The starting design is a 66-residue minibinder that lays two helices against the strands and loops of its target, acyl-coenzyme A thioesterase THEM4 from Synergistota. Every structure and binding outcome here is computed, not measured.

Target sequence: MSLKVLPGTPSCFVCGDKKENSRSLELNICWDEDDEHTSISFVPDGSWCGYEGIVHGGILAAILDDAMAWAIKALDDRTYVTAKMNVTFKRPVQLHGHYSASGFLDRKEERRAYTSALIQDEDGNTCVEAKAVFVLTKAI

Starting design: SEAEKEALRKQIPAQLRVIVNYTKDFIAEVKELGSKQDKKAAGRRFRVQVKVVLKSLPKVIKALNQ

The binder's second helix supplies most of the interface. Its Val48, Gln49 and Val52 cover the target's Phe104, Leu118 and Gln120, while its Asp38, Arg44, Arg45, Arg47 and Lys51 form salt bridges. From the first helix, Gln11, Gln15 and Tyr22 hydrogen-bond to the target loop spanning Asp123 to Thr126.

## Design 1: Val48→Met

With Val48→Met in the second helix, predicted affinity falls. Methionine keeps valine's packing against the target's His37 and Phe104 and also reaches Ser102, but the binder's Arg44 stops packing against target Asp35 and Glu36. The longer side chain may disturb its neighbour one helical turn away.

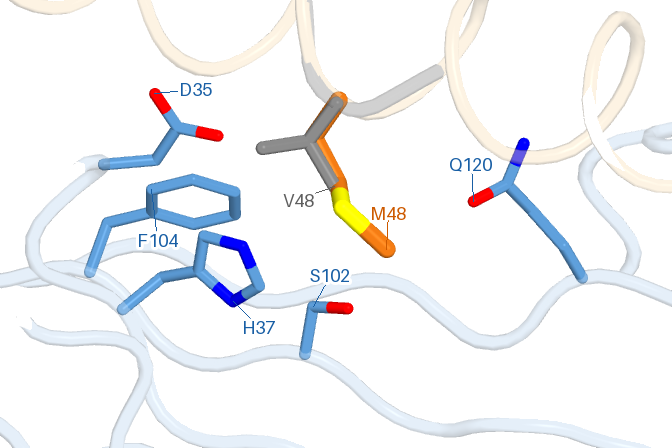
Val48→Met, with the old side chain gray, the new one orange, and target residues including His37, Ser102 and Phe104 blue. Each close-up shows one of several predicted models, with close polar atoms joined by dashes; only those that persist from model to model count as bonds in the text.

## Design 2: Gln15→His, Arg45→Glu, Gln49→Thr

Combining Gln15→His, Arg45→Glu and Gln49→Thr is predicted to destabilize the complex severely. The original residues bond to the target's Asp123, Asp106 and Thr126, respectively; their replacements cannot be placed reliably. Glutamate could repel Asp106 where arginine attracts it, although the effects cannot be separated.

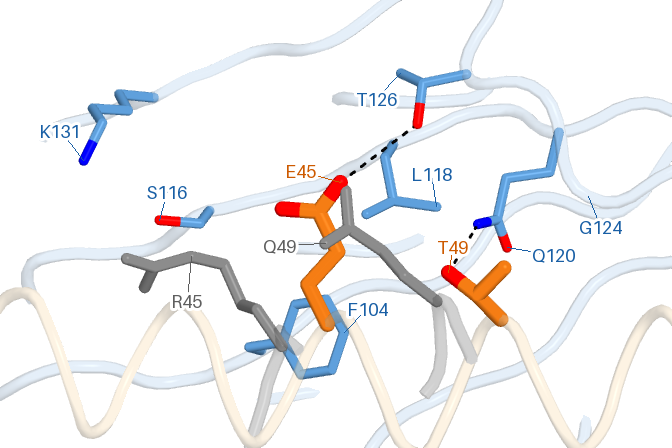
Arg45→Glu and Gln49→Thr near target Phe104, Ser116, Leu118 and Thr126.

## Design 3: Gln49→His

The modelled interface deteriorates sharply with Gln49→His alone. Glutamine rests against the target's Leu118 and hydrogen-bonds to Thr126, whereas the histidine design has no dependable binding position. A rigid, polar ring may reproduce these interactions poorly.

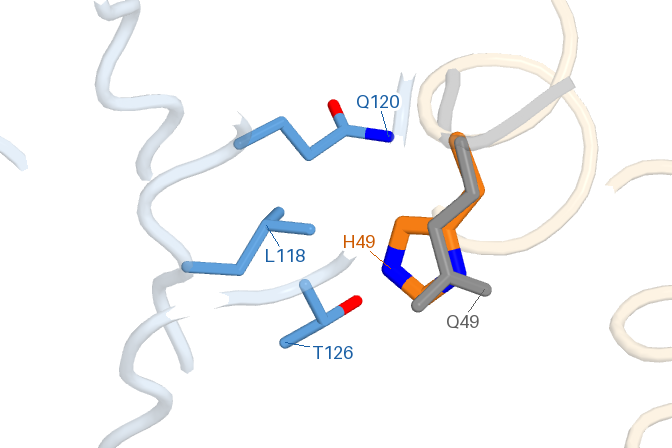
Gln49→His beside target Leu118, Gln120 and Thr126.

## Design 4: Tyr22→Phe, Arg44→Lys, Arg45→Thr

Predicted affinity falls steeply under Tyr22→Phe, Arg44→Lys and Arg45→Thr, and the binder's placement becomes uncertain. Phenylalanine lacks the hydroxyl for bonding to the target's Gly124 and Thr126. Lysine offers fewer hydrogen-bond donors around target Glu36 and Leu105, and threonine cannot form a salt bridge with Asp106. Any of these could contribute.

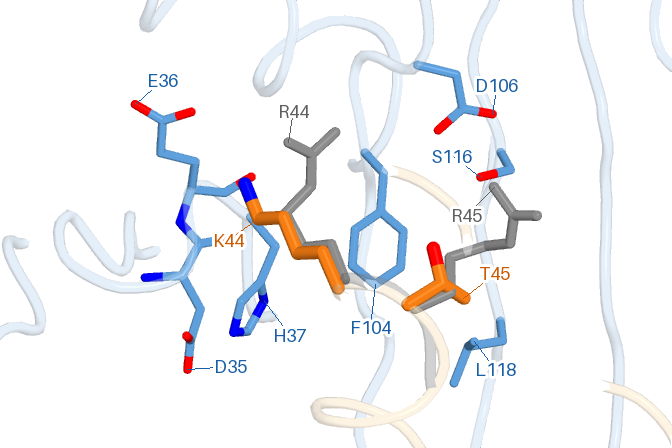
Arg44→Lys and Arg45→Thr, laid onto the earlier design's pose, near target Glu36, Phe104 and Asp106.

## Design 5: Gln49→Tyr

Gln49→Tyr leaves predicted affinity about the same. Tyrosine gives up the hydrogen bond to the target's Thr126 but spreads across Phe104, Leu118 and Gln120. Elsewhere, binder Gln15 loses its hydrogen bond and Arg44 some packing, so gains and losses may cancel. Since this larger ring is tolerated, size alone cannot explain the histidine result. The starting design remains the best design so far.

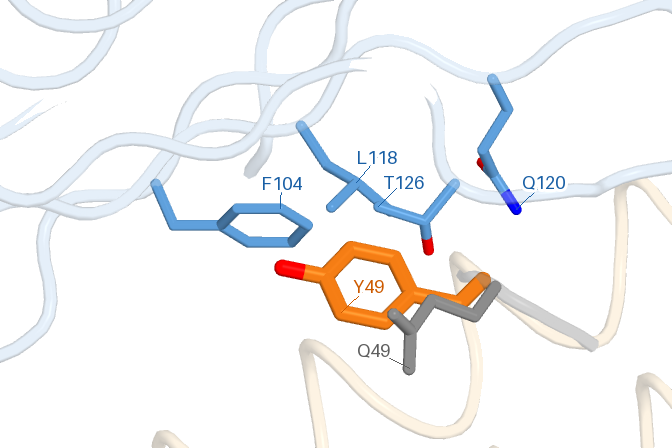
Gln49→Tyr with target Phe104, Leu118, Gln120 and Thr126.

## Design 6: Asp38→Glu

Asp38→Glu, early in the second helix, is predicted to stabilize the complex. Both acids form a salt bridge with the target's Arg107, but glutamate also packs against it, and binder Gln37 gains a hydrogen bond to the backbone of target Lys108. The extra methylene plausibly gives a better fit with the same charge, even though binder Gln49 loses contact with target Leu118 and Thr126. This becomes the best design so far.

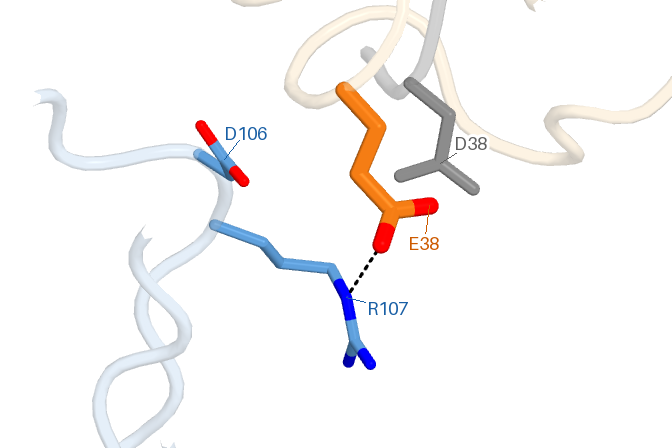
Asp38→Glu beside target Asp106 and Arg107.

## Design 7: Gln15→Tyr, Val18→Glu, Gln49→Leu

Adding Gln15→Tyr, Val18→Glu and Gln49→Leu to the Glu38 design makes the modelled interface deteriorate. Each finds partners on the target: tyrosine bonds to Asp123, glutamate to the Asn125 backbone, and leucine lies against Leu118 and Gln120. However, the bond from position 15 to the Asp123 backbone disappears, as does binder Gln11's bond to that residue. Placing another acid near Asp123 might also carry a cost.

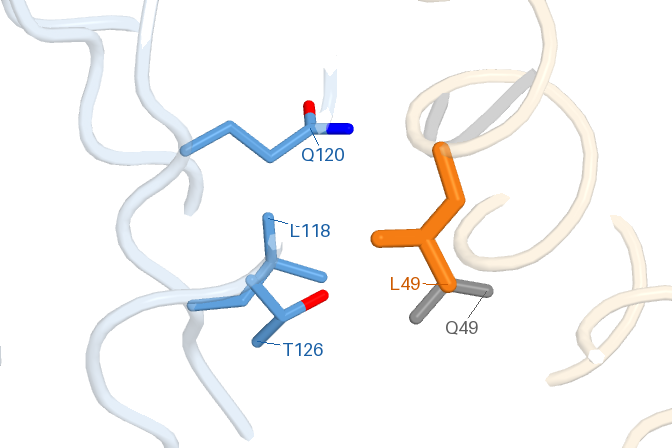
Gln49→Leu near target Leu118, Gln120 and Thr126.

## Design 8: Gln11→Lys

Predicted affinity holds steady with Gln11→Lys in the first helix. A hydrogen bond to the target's Asp123 gives way to packing and a salt bridge. Pairing charges means partly stripping them of water, which may offset the attraction. The replacement is not adopted here.

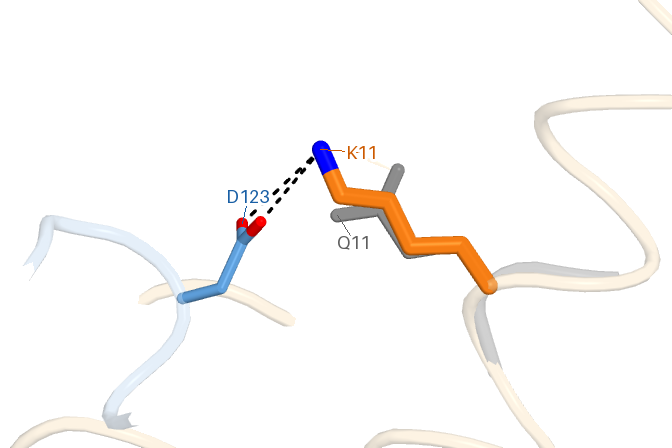
Gln11→Lys beside target Asp123.

## Design 9: Tyr22→Arg, Glu38→His, Ser56→Leu

Together, Tyr22→Arg, Glu38→His and Ser56→Leu bring a large fall in predicted affinity. No trustworthy arrangement emerges. Serine only grazes the target's Glu122 and Asp123, but tyrosine bonds to the same loop and glutamate pairs with target Arg107, so losing those interactions is a plausible cause.

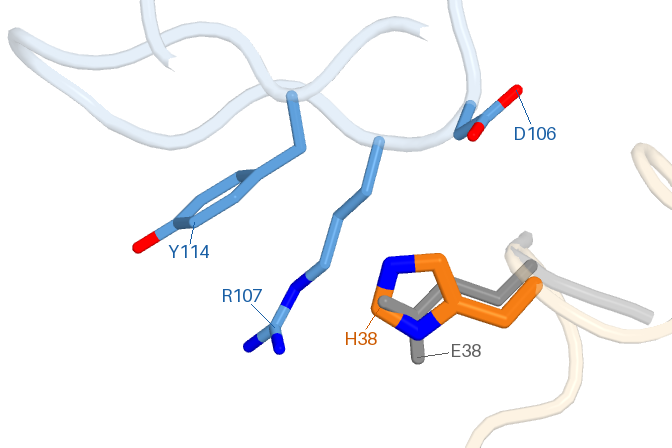
Glu38→His with target Asp106, Arg107 and Tyr114.

## Design 10: Ala41→Tyr, Val52→His, Ser56→Tyr

The replacements Ala41→Tyr, Val52→His and Ser56→Tyr are predicted to destabilize the complex greatly. Beforehand, alanine sits against the target's Asp106, and valine against Gln120 and Gly124. Larger rings along the second helix might hold it away from the target, but the new geometry is too uncertain to tell.

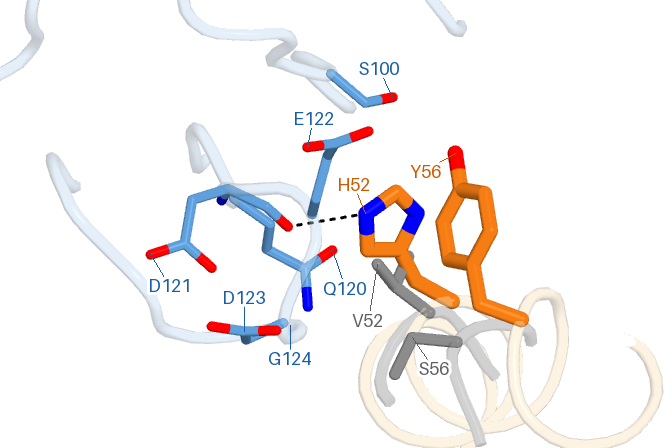
Val52→His and Ser56→Tyr near target Gln120, Glu122, Asp123 and Gly124.

## Design 11: Val52→Gln

Val52→Gln makes little difference to predicted affinity. Glutamine preserves valine's packing against the target's Gln120 and Gly124 and adds a hydrogen bond to the Glu122 backbone. Meanwhile, binder Lys51 loses its salt bridge to target Asp32, perhaps cancelling the gain. Valine stays.

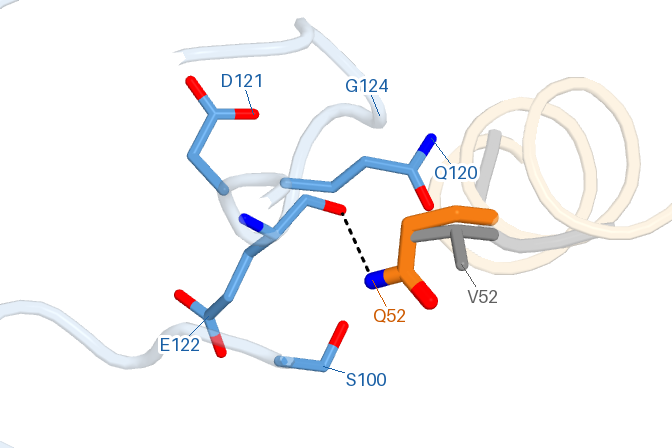
Val52→Gln beside target Gln120, Glu122 and Gly124.

## Design 12: Val52→His, Val53→Lys, Ser56→Phe

The modelled interface deteriorates with Val52→His, Val53→Lys and Ser56→Phe. Where the valines simply pack, histidine hydrogen-bonds to the target's Gln120, and lysine to Asn125 and the Asp123 backbone. Phenylalanine also leans on Asp123. Yet binder Gln11 and Gln15 both lose their bonds to that residue, suggesting that the second helix now competes with the first for the loop.

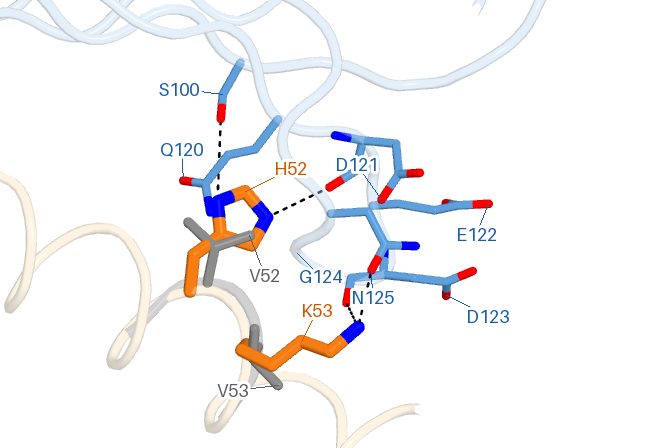
Val52→His and Val53→Lys near target Gln120, Asp123, Gly124 and Asn125.

## Design 13: Arg45→Asn

On its own, Arg45→Asn makes predicted affinity fall sharply. Asparagine still touches the target's Phe104 and bonds to Ser116, but it no longer reaches Leu118, and the Asp106 salt bridge becomes a hydrogen bond. Binder Gln37 also loses its hold on target Arg107 and Lys108. Arginine's length and charge appear to matter at this particular position, since the loss occurs even though binder Arg44 takes over the pairing with Asp106.

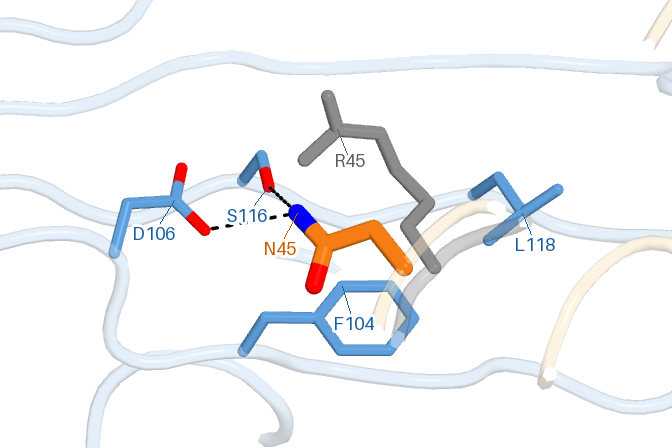
Arg45→Asn with target Phe104, Asp106, Ser116 and Leu118.

## Design 14: Tyr22→Lys, Gln37→Asp, Arg44→Met

With Tyr22→Lys, Gln37→Asp and Arg44→Met, the modelled interface deteriorates drastically. The new contacts cannot be assigned with confidence. Methionine cannot keep arginine's salt bridge to the target's Glu36, aspartate may be too short to reach the Lys108 backbone, and the loop-binding tyrosine is gone. No single cause is isolated.

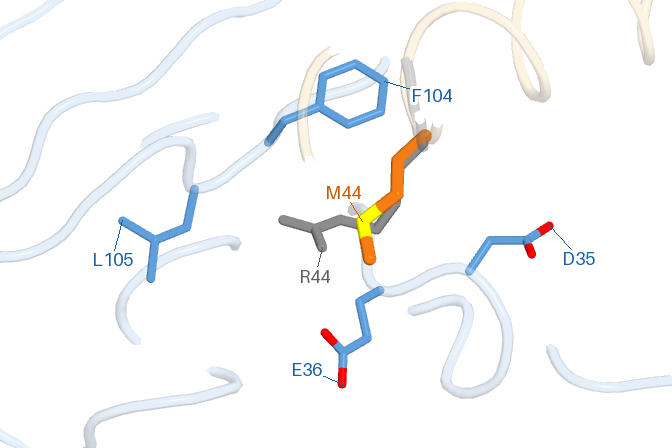
Arg44→Met near target Asp35, Glu36, Phe104 and Leu105.

## Design 15: Gln11→Lys, Pro13→Val, Val18→Thr

Predicted affinity rises with Gln11→Lys, Pro13→Val and Val18→Thr, all in the first helix. Lysine again pairs with the target's Asp123. Threonine, similar in shape to valine, turns a glancing contact with target Asn125 into a hydrogen bond. Position 13 has no persistent target contact before or after, though removing proline may steady the helix. Lysine alone was neutral, which hints that the other replacements contribute, but neither is tested separately. All three are carried into the new best design so far.

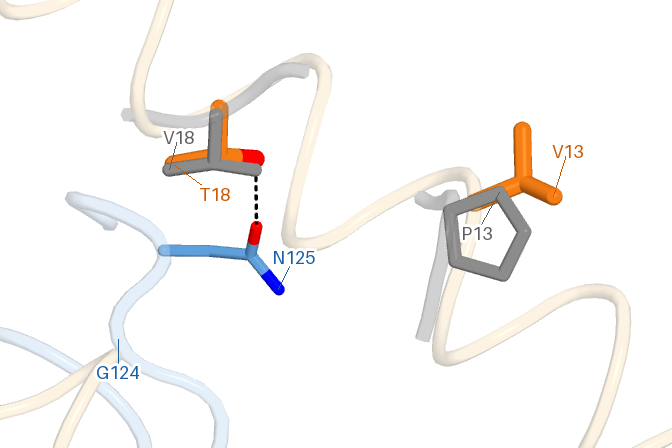
Val18→Thr and Pro13→Val, shown with target Gly124 and Asn125.

## Design 16: Phe26→Tyr

Phe26→Tyr is predicted neither to stabilize nor to destabilize the complex appreciably. Neither ring at this first-helix position keeps contact with the target, so the added hydroxyl presumably has little to offer the interface. Phenylalanine is retained.

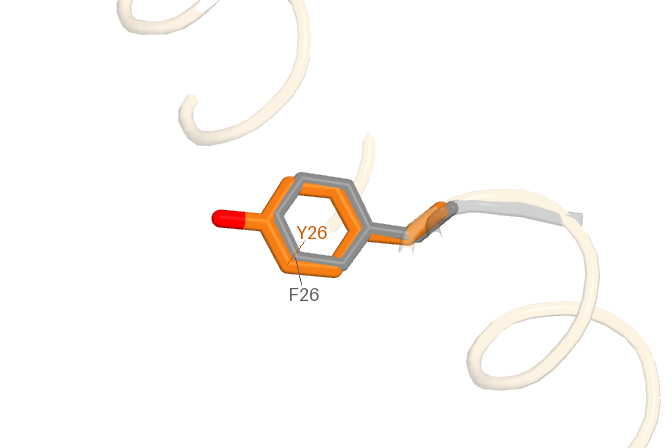
Phe26→Tyr, with no target residue close enough to be drawn.

## The final design

Design 15 is the best overall. It carries Gln11→Lys, Pro13→Val, Val18→Thr and Asp38→Glu, and its confidently modelled interface is a large improvement on the start.

Final sequence: SEAEKEALRKKIVAQLRTIVNYTKDFIAEVKELGSKQEKKAAGRRFRVQVKVVLKSLPKVIKALNQ

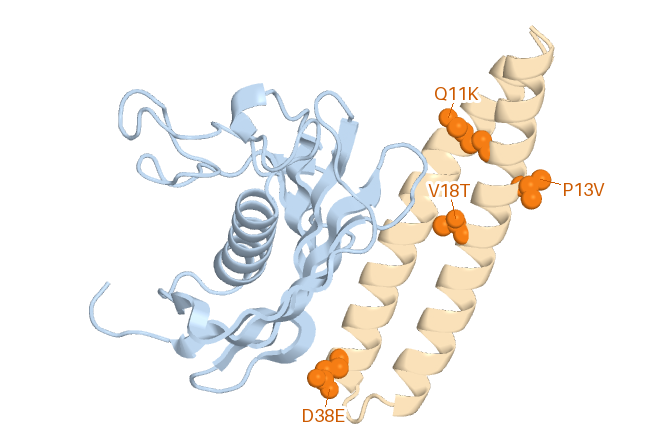
The final complex, with the target pale blue, the binder pale orange, and side chains that differ from the start as orange spheres.

The predictions favor a second helix whose long, charged side chains complement the target. The clearest cases are binder Arg45, which pairs with target Asp106 while lying across Phe104 and Leu118, and binder Glu38, which meets target Arg107. The binder's Arg44, Arg47 and Lys51 face the acidic patch of target Asp32, Asp35 and Glu36, though their individual contributions are untested. Compact valine is preferred to methionine at binder position 48, while 49 accepts glutamine or tyrosine, and 52 valine or glutamine.

On the first helix, they favor polar partners for the target's Asp123 to Thr126 loop: lysine or glutamine at 11, Gln15, Tyr22, and Thr18 in combination with Lys11 and Val13. They argue against shortening and neutralizing Arg45, placing histidine at 49, or loading the second helix with several bulky replacements at once, especially when the new contacts displace existing bonds to that loop.